The target is putative prefoldin subunit 6 from Tritrichomonadida.

Target sequence: MTLDIRALEEAGKAVEESHKTLQSLLEQRTQIFIGQRENEIVLDEFEFLSDTDVVMKQVGPTLVREELDAAKQNVKQRLDYMANQLKSLDSKIEATQKIVAAAETKLAQMQARIK

Starting binder: MSEEELRRLIREAREFIEEQARRGQLEDANIWVIRKSDGRWIVILEFPNGPKVIRPDSEADVIAIADAARELIEELRARARS

Folding the sequences together gives this model.
Amino acid sequence: MTLDIRALEEAGKAVEESHKTLQSLLEQRTQIFIGQRENEIVLDEFEFLSDTDVVMKQVGPTLVREELDAAKQNVKQRLDYMANQLKSLDSKIEATQKIVAAAETKLAQMQARIK
Amino acid sequence: MSEEELRRLIREAREFIEEQARRGQLEDANIWVIRKSDGRWIVILEFPNGPKVIRPDSEADVIAIADAARELIEELRARARS
Repeated sequence: MTLDIRALEEAGKAVEESHKTLQSLLEQRTQIFIGQRENEIVLDEFEFLSDTDVVMKQVGPTLVREELDAAKQNVKQRLDYMANQLKSLDSKIEATQKIVAAAETKLAQMQARIK
Repeated sequence: MSEEELRRLIREAREFIEEQARRGQLEDANIWVIRKSDGRWIVILEFPNGPKVIRPDSEADVIAIADAARELIEELRARARS
């Protein structure tokens, strides 16, 4: 059994880089989740609006009154988009967790050959 | 609200808009203003990847924030086309 110092160093780098990738994906997921919570708050605000509440959309320099149902639909579409983004990120996170585990196992096996 | 707090809200809105510009999301941007019957205000900076919700204390603060957001969105859209 021949140990290559460069191979050991490369295995260590693979572990480090896979952890950096995982951390980046987790940070991205957190930001999308925060945005999802904000959209849920907005939809809740819209669901509690009454006939006396006024919803306006900015069109150029002017605020134009908007129908409540249209505003609700826009928020619902955004929630669907964010749910899909979270689903995609969760898949990438799961795949990256497997890569981290494999890299850690490979490094541990190489280290175990050293007595 | 205080002038200092308004400047902070505008700064936060601008930072958020600049982040959406880096993501290429400006073309689908909308600004919503809600006046609640109880006198409260809500400004929503709506982008495909998520909104930013701002709760100003007055109509004057709403106008200041919405105008600042509109101007920055228009400025960044113009830069992207040039």

Nothing here was measured; every structure and every effect on binding is a prediction.

The first candidate combined I34T, W41F and F47H. On the binder's first strand, I34 had packed against target F46, L49 and V55, while W41 and F47 on the second only grazed target M56 and R78. This binder was predicted to bind more weakly than the starting design and had no reliable pose. A polar threonine may have suited that hydrophobic patch poorly, though any of the mutations could have contributed.

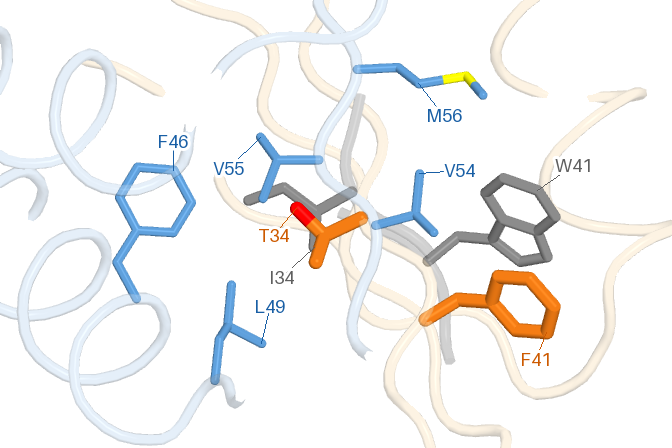
I34T and W41F near target F46, L49, V55 and M56, with old side chains gray, new ones orange and target residues blue. In every panel, a dashed line is a polar contact in that particular model; the text goes by what most predictions agree on, which may be fewer bonds.

S37Y changed a loop serine that had leaned on target T52 and hydrogen-bonded to D53. It had essentially no predicted effect. The tyrosine kept the backbone hydrogen bond and lay against target D53, so the serine hydroxyl seemed dispensable.

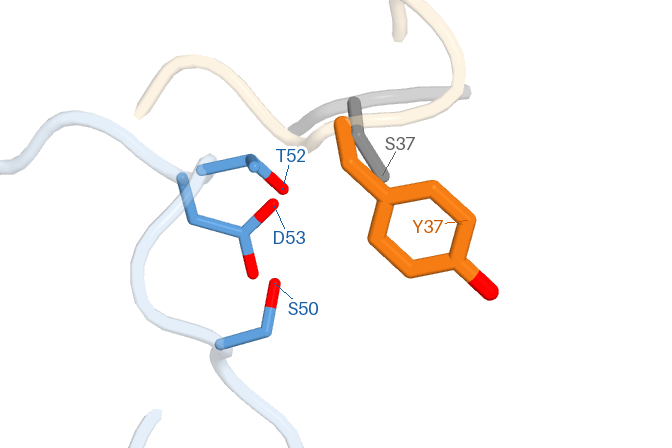
S37Y beside target S50, T52 and D53.

K36N replaced a first-strand lysine that had paired with target E45 and rested on L49. With it, the binder was expected to underperform the incumbent, and its placement became uncertain. Asparagine probably lacked the reach and charge for this acidic neighborhood.

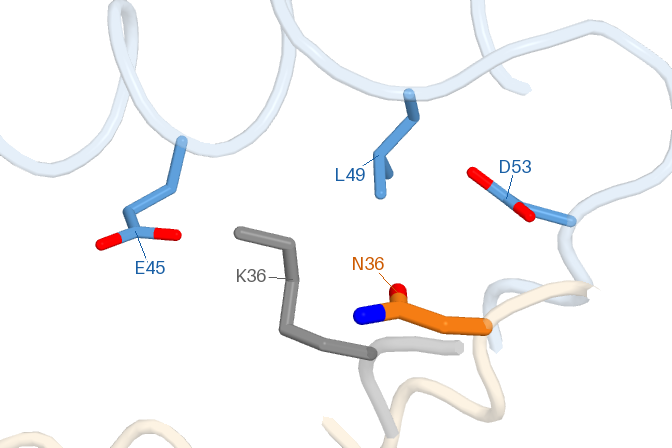
K36N with target E45, L49 and D53.

I34R and F47K put positive charges where the binder had met the target's hydrophobic patch and brushed its R78. Predicted binding was far weaker, with no dependable pose. Burying arginine would be costly, and lysine might repel target R78, but the effects were not separated.

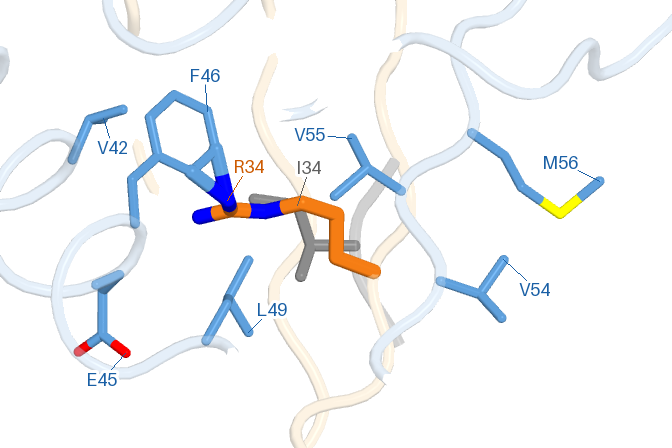
I34R among target E45, F46, L49 and V55.

Next came I44L and D67S. Second-strand I44 had sat against target V42 and F46, and D67 in the second helix had just reached target Q58. The pair was neutral in the prediction. Leucine made the same contacts, as one might expect of an isomer, and serine made no lasting ones.

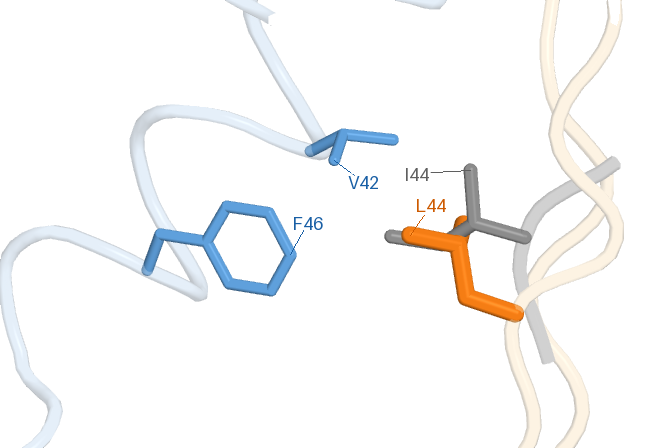
I44L against target V42 and F46.

F47L on its own removed the ring that had skimmed target R78. The model had it outbinding the starting design, and it became the incumbent. Leucine had no stable contact with the target. Elsewhere, binder W32 gained target F46, K36 gave up its salt bridge to target E45 and settled against D53, and binder I42 drew back from E45. The benefit may have been indirect; the contacts did not explain it.

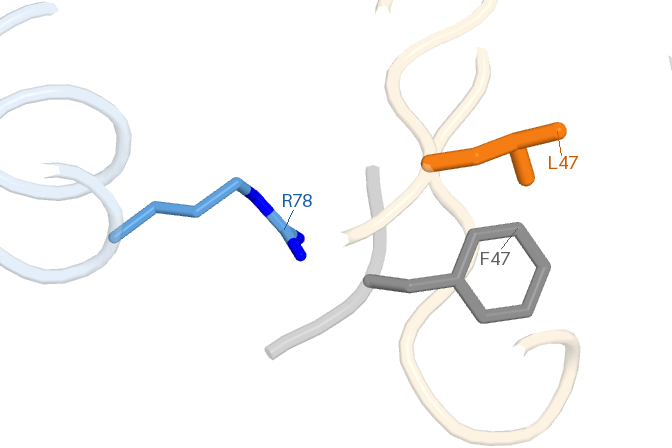
F47L near target R78.

N30K, I42H and R70N followed. First-strand N30 had hydrogen-bonded to target K57, and second-strand I42 had grazed target E45. R70, in the second helix, had lain across target Q58, G60 and P61, bonding to the G60 backbone. Computed binding was weaker than the incumbent's. H42 gained a hydrogen bond to target E45, but K30 hardly reached target K57, and N70 kept its hydrogen bond while losing the packing on G60 and P61. Charge repulsion or the lost packing could have been responsible.

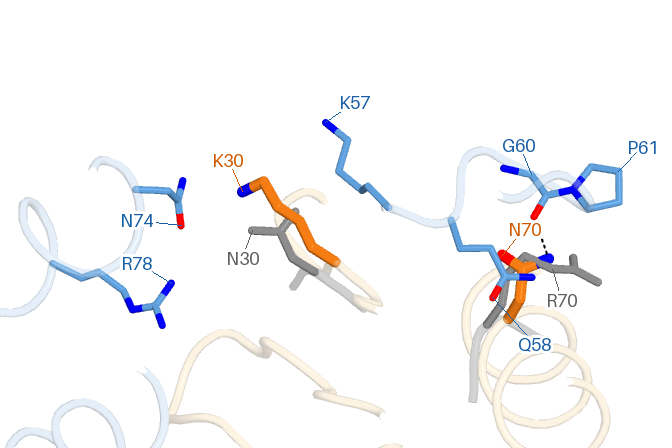
R70N and N30K with target K57, Q58, G60 and P61.

R70H altered that same arginine over the target's G60–P61 loop. It made no real difference to predicted binding. Histidine lost target P61 but retained Q58, G60 and the hydrogen bond, suggesting that arginine's full length was unnecessary.

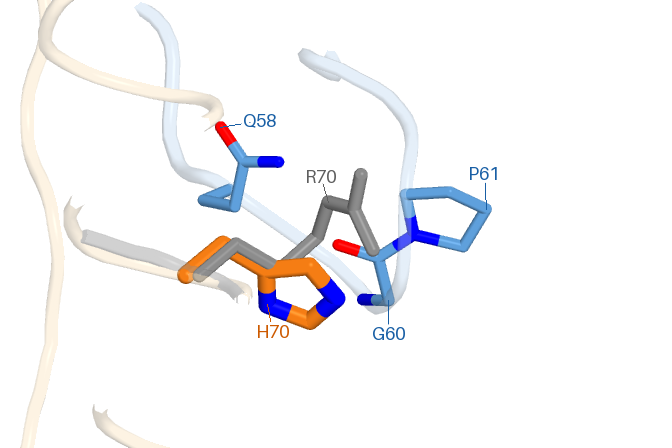
R70H beside target Q58, G60 and P61.

I34V trimmed the isoleucine lying on target F46, L49 and V55. The resulting binder was expected to track the incumbent closely. Valine packed only against target L49, yet a branched, wholly nonpolar side chain apparently sufficed.

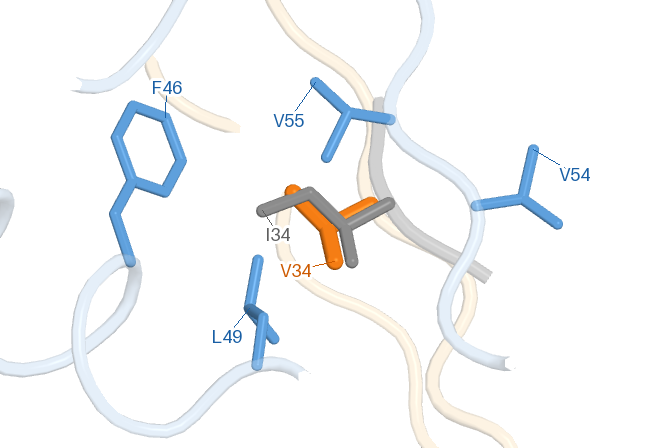
I34V with target F46, L49 and V55.

I34Q placed an amide on the same patch. This candidate was modelled as binding more weakly. Glutamine touched the surrounding residues only lightly, and neighboring K36 and S37 lost their packing on target D53 and T52. Set beside valine, this suggested that the site needed hydrophobic character more than length.

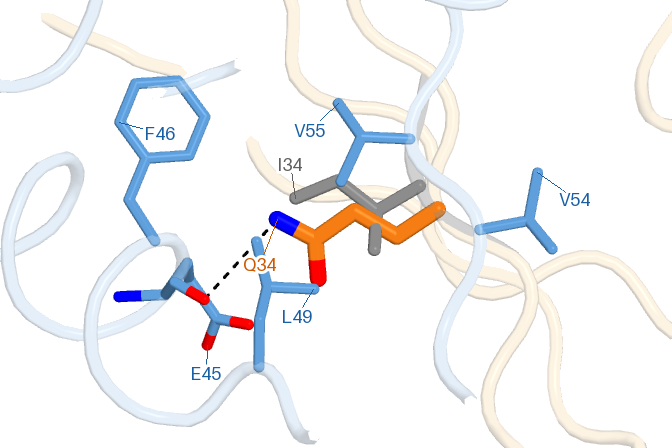
I34Q among target E45, F46, L49 and V55.

I34G removed that side chain altogether, while R55K changed a loop arginine salt-bridged to target E45. The combination was strongly unfavorable in the prediction and yielded no trustworthy pose. Since lysine preserved the charge, I suspect the glycine, which would both uncover the patch and loosen the strand.

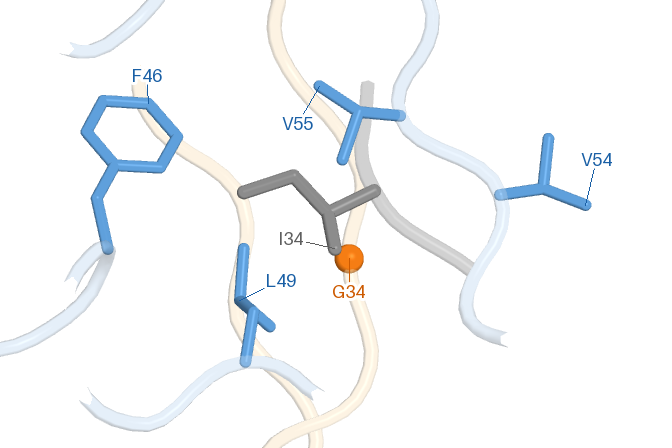
I34G facing target F46, L49 and V55.

W32D, R35Y and I44L came together. First-strand W32 had spread over target F46, V55, K57, E66 and A71, R35 had paired backbones with target V54, and I44 now only brushed target V42 and F46. This binder was predicted to fall far short of the incumbent, and could not be placed with confidence. I44L had been tolerated earlier, and tyrosine could in principle keep a backbone bond, so exchanging the broad indole for a small acid was the likeliest cause.

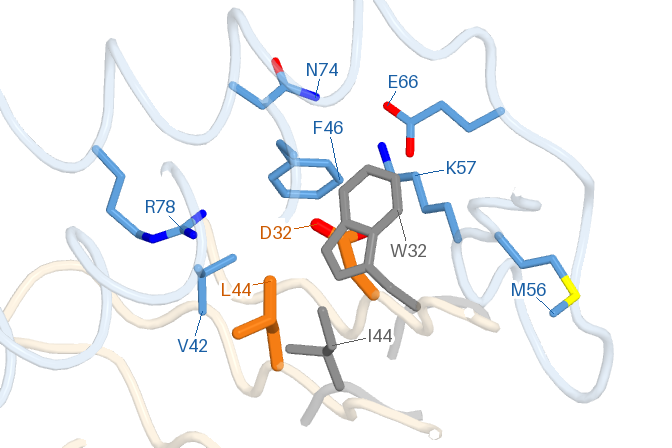
W32D and I44L with target V42, F46, K57 and E66.

G50A added a methyl group on the third strand, where glycine had scarcely met target E38. Predicted binding matched the incumbent's. Alanine made the same glancing contact, consistent with a peripheral position.

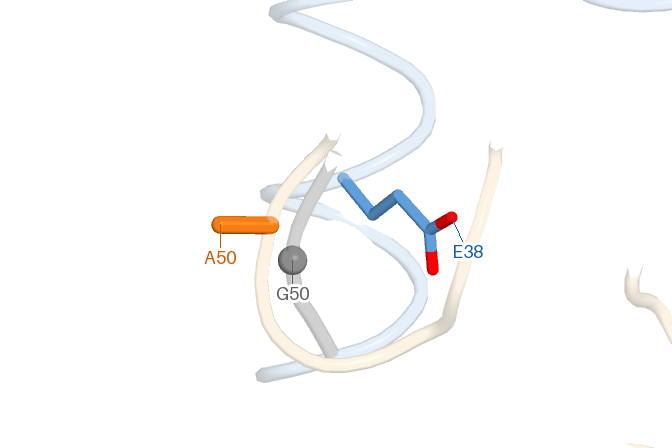
G50A near target E38, with the old binder laid onto the new pose.

The next candidate carried R23K, I31E and P48E. Neither R23 in the first helix nor loop residue P48 had held the target, but first-strand I31 had packed on target Q58 and paired with its backbone. The set was computed to be unfavorable. E31 lost both interactions, and binder R70 lost its packing on target G60 and P61, although W41 and D67 picked up target M56 and Q58. Fraying at this end of the strand pairing was a plausible explanation.

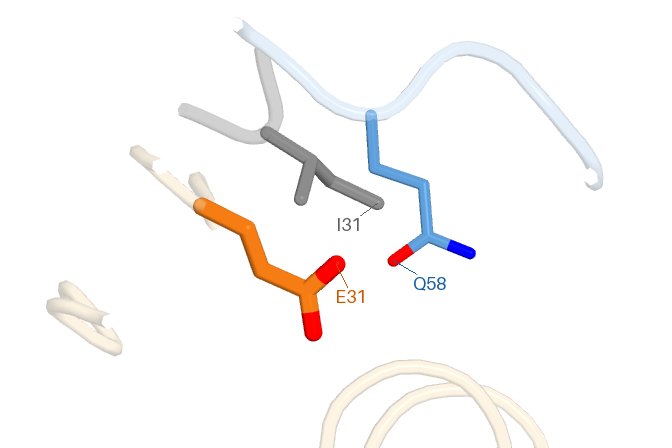
I31E beside target Q58.

S37G, E46Q and V53F were then combined. S37 had contacted target T52 and D53, second-strand E46 had formed a salt bridge with target R78, and third-strand V53 no longer held any target residue. With these mutations the binder was expected to outbind the incumbent, and it took its place. F53 lay across I41, V42 and E45 on a target helix, Q46 hydrogen-bonded to target N39 and packed on R78, and G37 kept the backbone bond to target D53. Binder N30 also bonded to target N74 and K36 formed a salt bridge with target D53, while R55 lost its own with target E45. The ring plausibly bridged a gap that valine could not, though this candidate alone could not apportion credit.

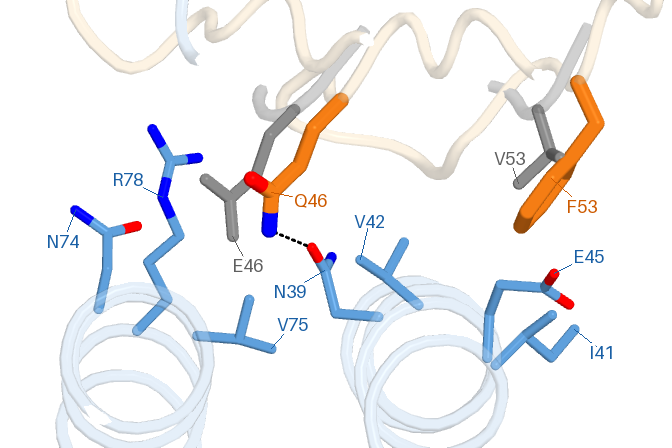
E46Q and V53F with target N39, I41, V42, E45 and R78.

K36T and F53I shortened both the lysine paired with target D53 and the ring on target I41, V42 and E45. Modelled binding was weaker. Threonine lost the salt bridge, and isoleucine reached only target V42. Both losses probably mattered, and the return of binder R55's bridge to target E45 did not compensate.

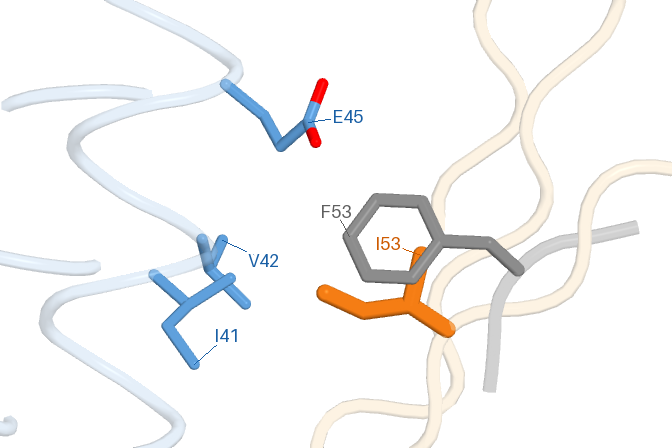
F53I against target I41, V42 and E45.

Q46D and L47F changed adjacent second-strand residues: Q46 had engaged target N39 and R78, and L47 had brushed N39. The prediction was favorable, and this candidate became the incumbent. D46 packed on target V42 and held R78 by a salt bridge and a backbone hydrogen bond. The backbone of F47 also bonded to that arginine, binder D28 formed a salt bridge with it, and P48 packed against it while bonding to target N39. Enclosing the arginine in oxygen atoms likely helped. Removing F47 had been favorable earlier, so its value may have depended on its neighbors, or aspartate may have carried the gain.

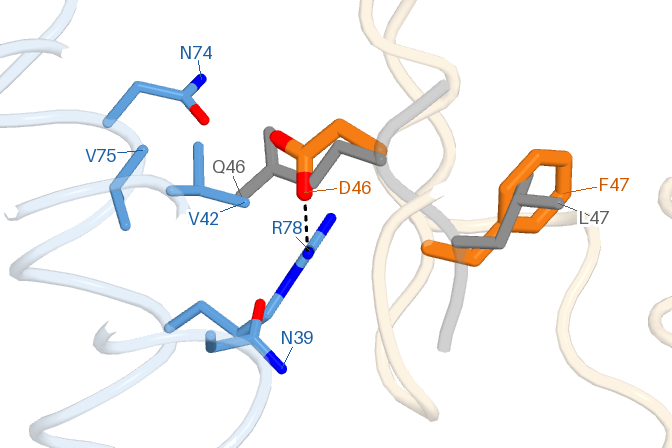
Q46D and L47F with target N39, V42 and R78.

A29P changed a loop alanine at the fringe of target R78, and K36R the lysine bridged to target D53. This binder was expected to stay level with the incumbent. Arginine kept the bridge and added packing on target L49, while proline remained marginal and binder D28 lost its bridge to target R78. Either long, positive side chain seemed to serve at position 36.

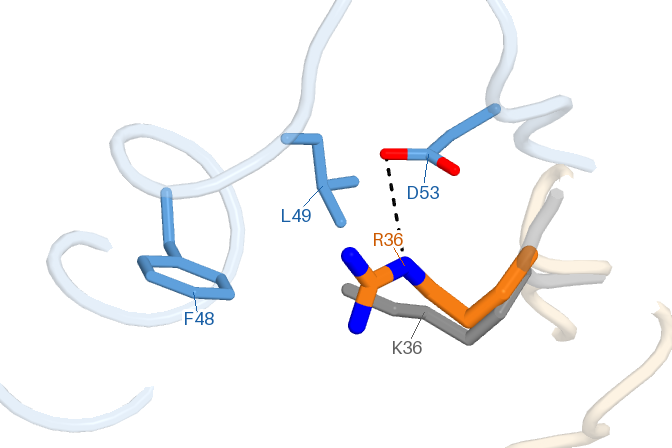
K36R with target F48, L49 and D53.

F53V removed only the ring resting on target I41 and E45. Predicted binding was far weaker. Valine made no persistent contact, and binder D28, N30 and F47 lost polar interactions with target R78 and N74. The ring therefore appeared to steady the interface well beyond its own contacts.

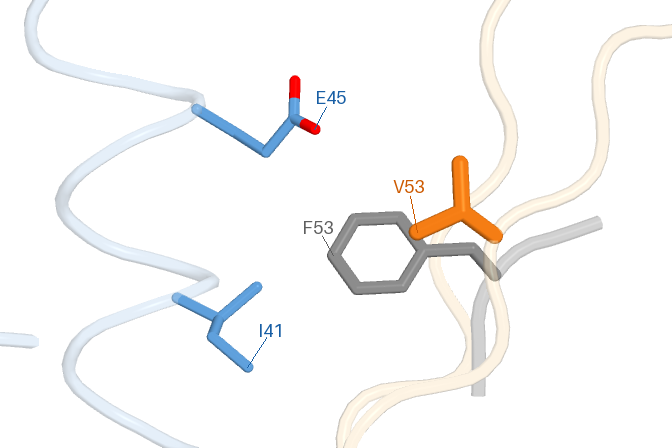
F53V facing target I41 and E45.

The best design overall was the one produced by Q46D and L47F. It differed from the start by S37G, E46D and V53F, had a confidently modelled interface, and was predicted to bind far more strongly.

Final binder: MSEEELRRLIREAREFIEEQARRGQLEDANIWVIRKGDGRWIVILDFPNGPKFIRPDSEADVIAIADAARELIEELRARARS

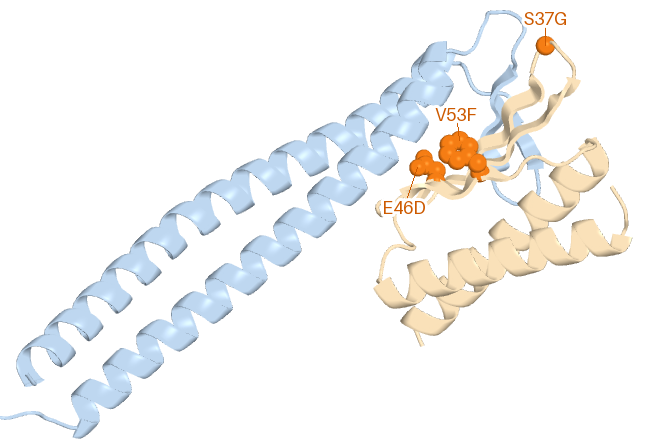
The final complex, with the target pale blue, the binder pale orange and side chains that differ from the start as orange spheres.

The predictions favored a binder whose first strand paired, through the backbones of I31, V33 and R35, with target Q58, M56 and V54. That strand did best with a broad aromatic at 32, a branched hydrophobe at 34 for the patch around target F46 and L49, and lysine or arginine at 36 near target D53. Beyond it, the models favored phenylalanine at binder position 53 against target I41 and E45, and aspartate at 46, supported by D28 and nearby backbone oxygens, around target R78. Binder positions 37, 44, 50 and 70 tolerated some variation. The changes to avoid were a polar residue at 34, a short neutral one at 36 and a smaller one at 53, and probably also glycine at 34 or an acid at 31 or 32, which were tested only alongside other mutations.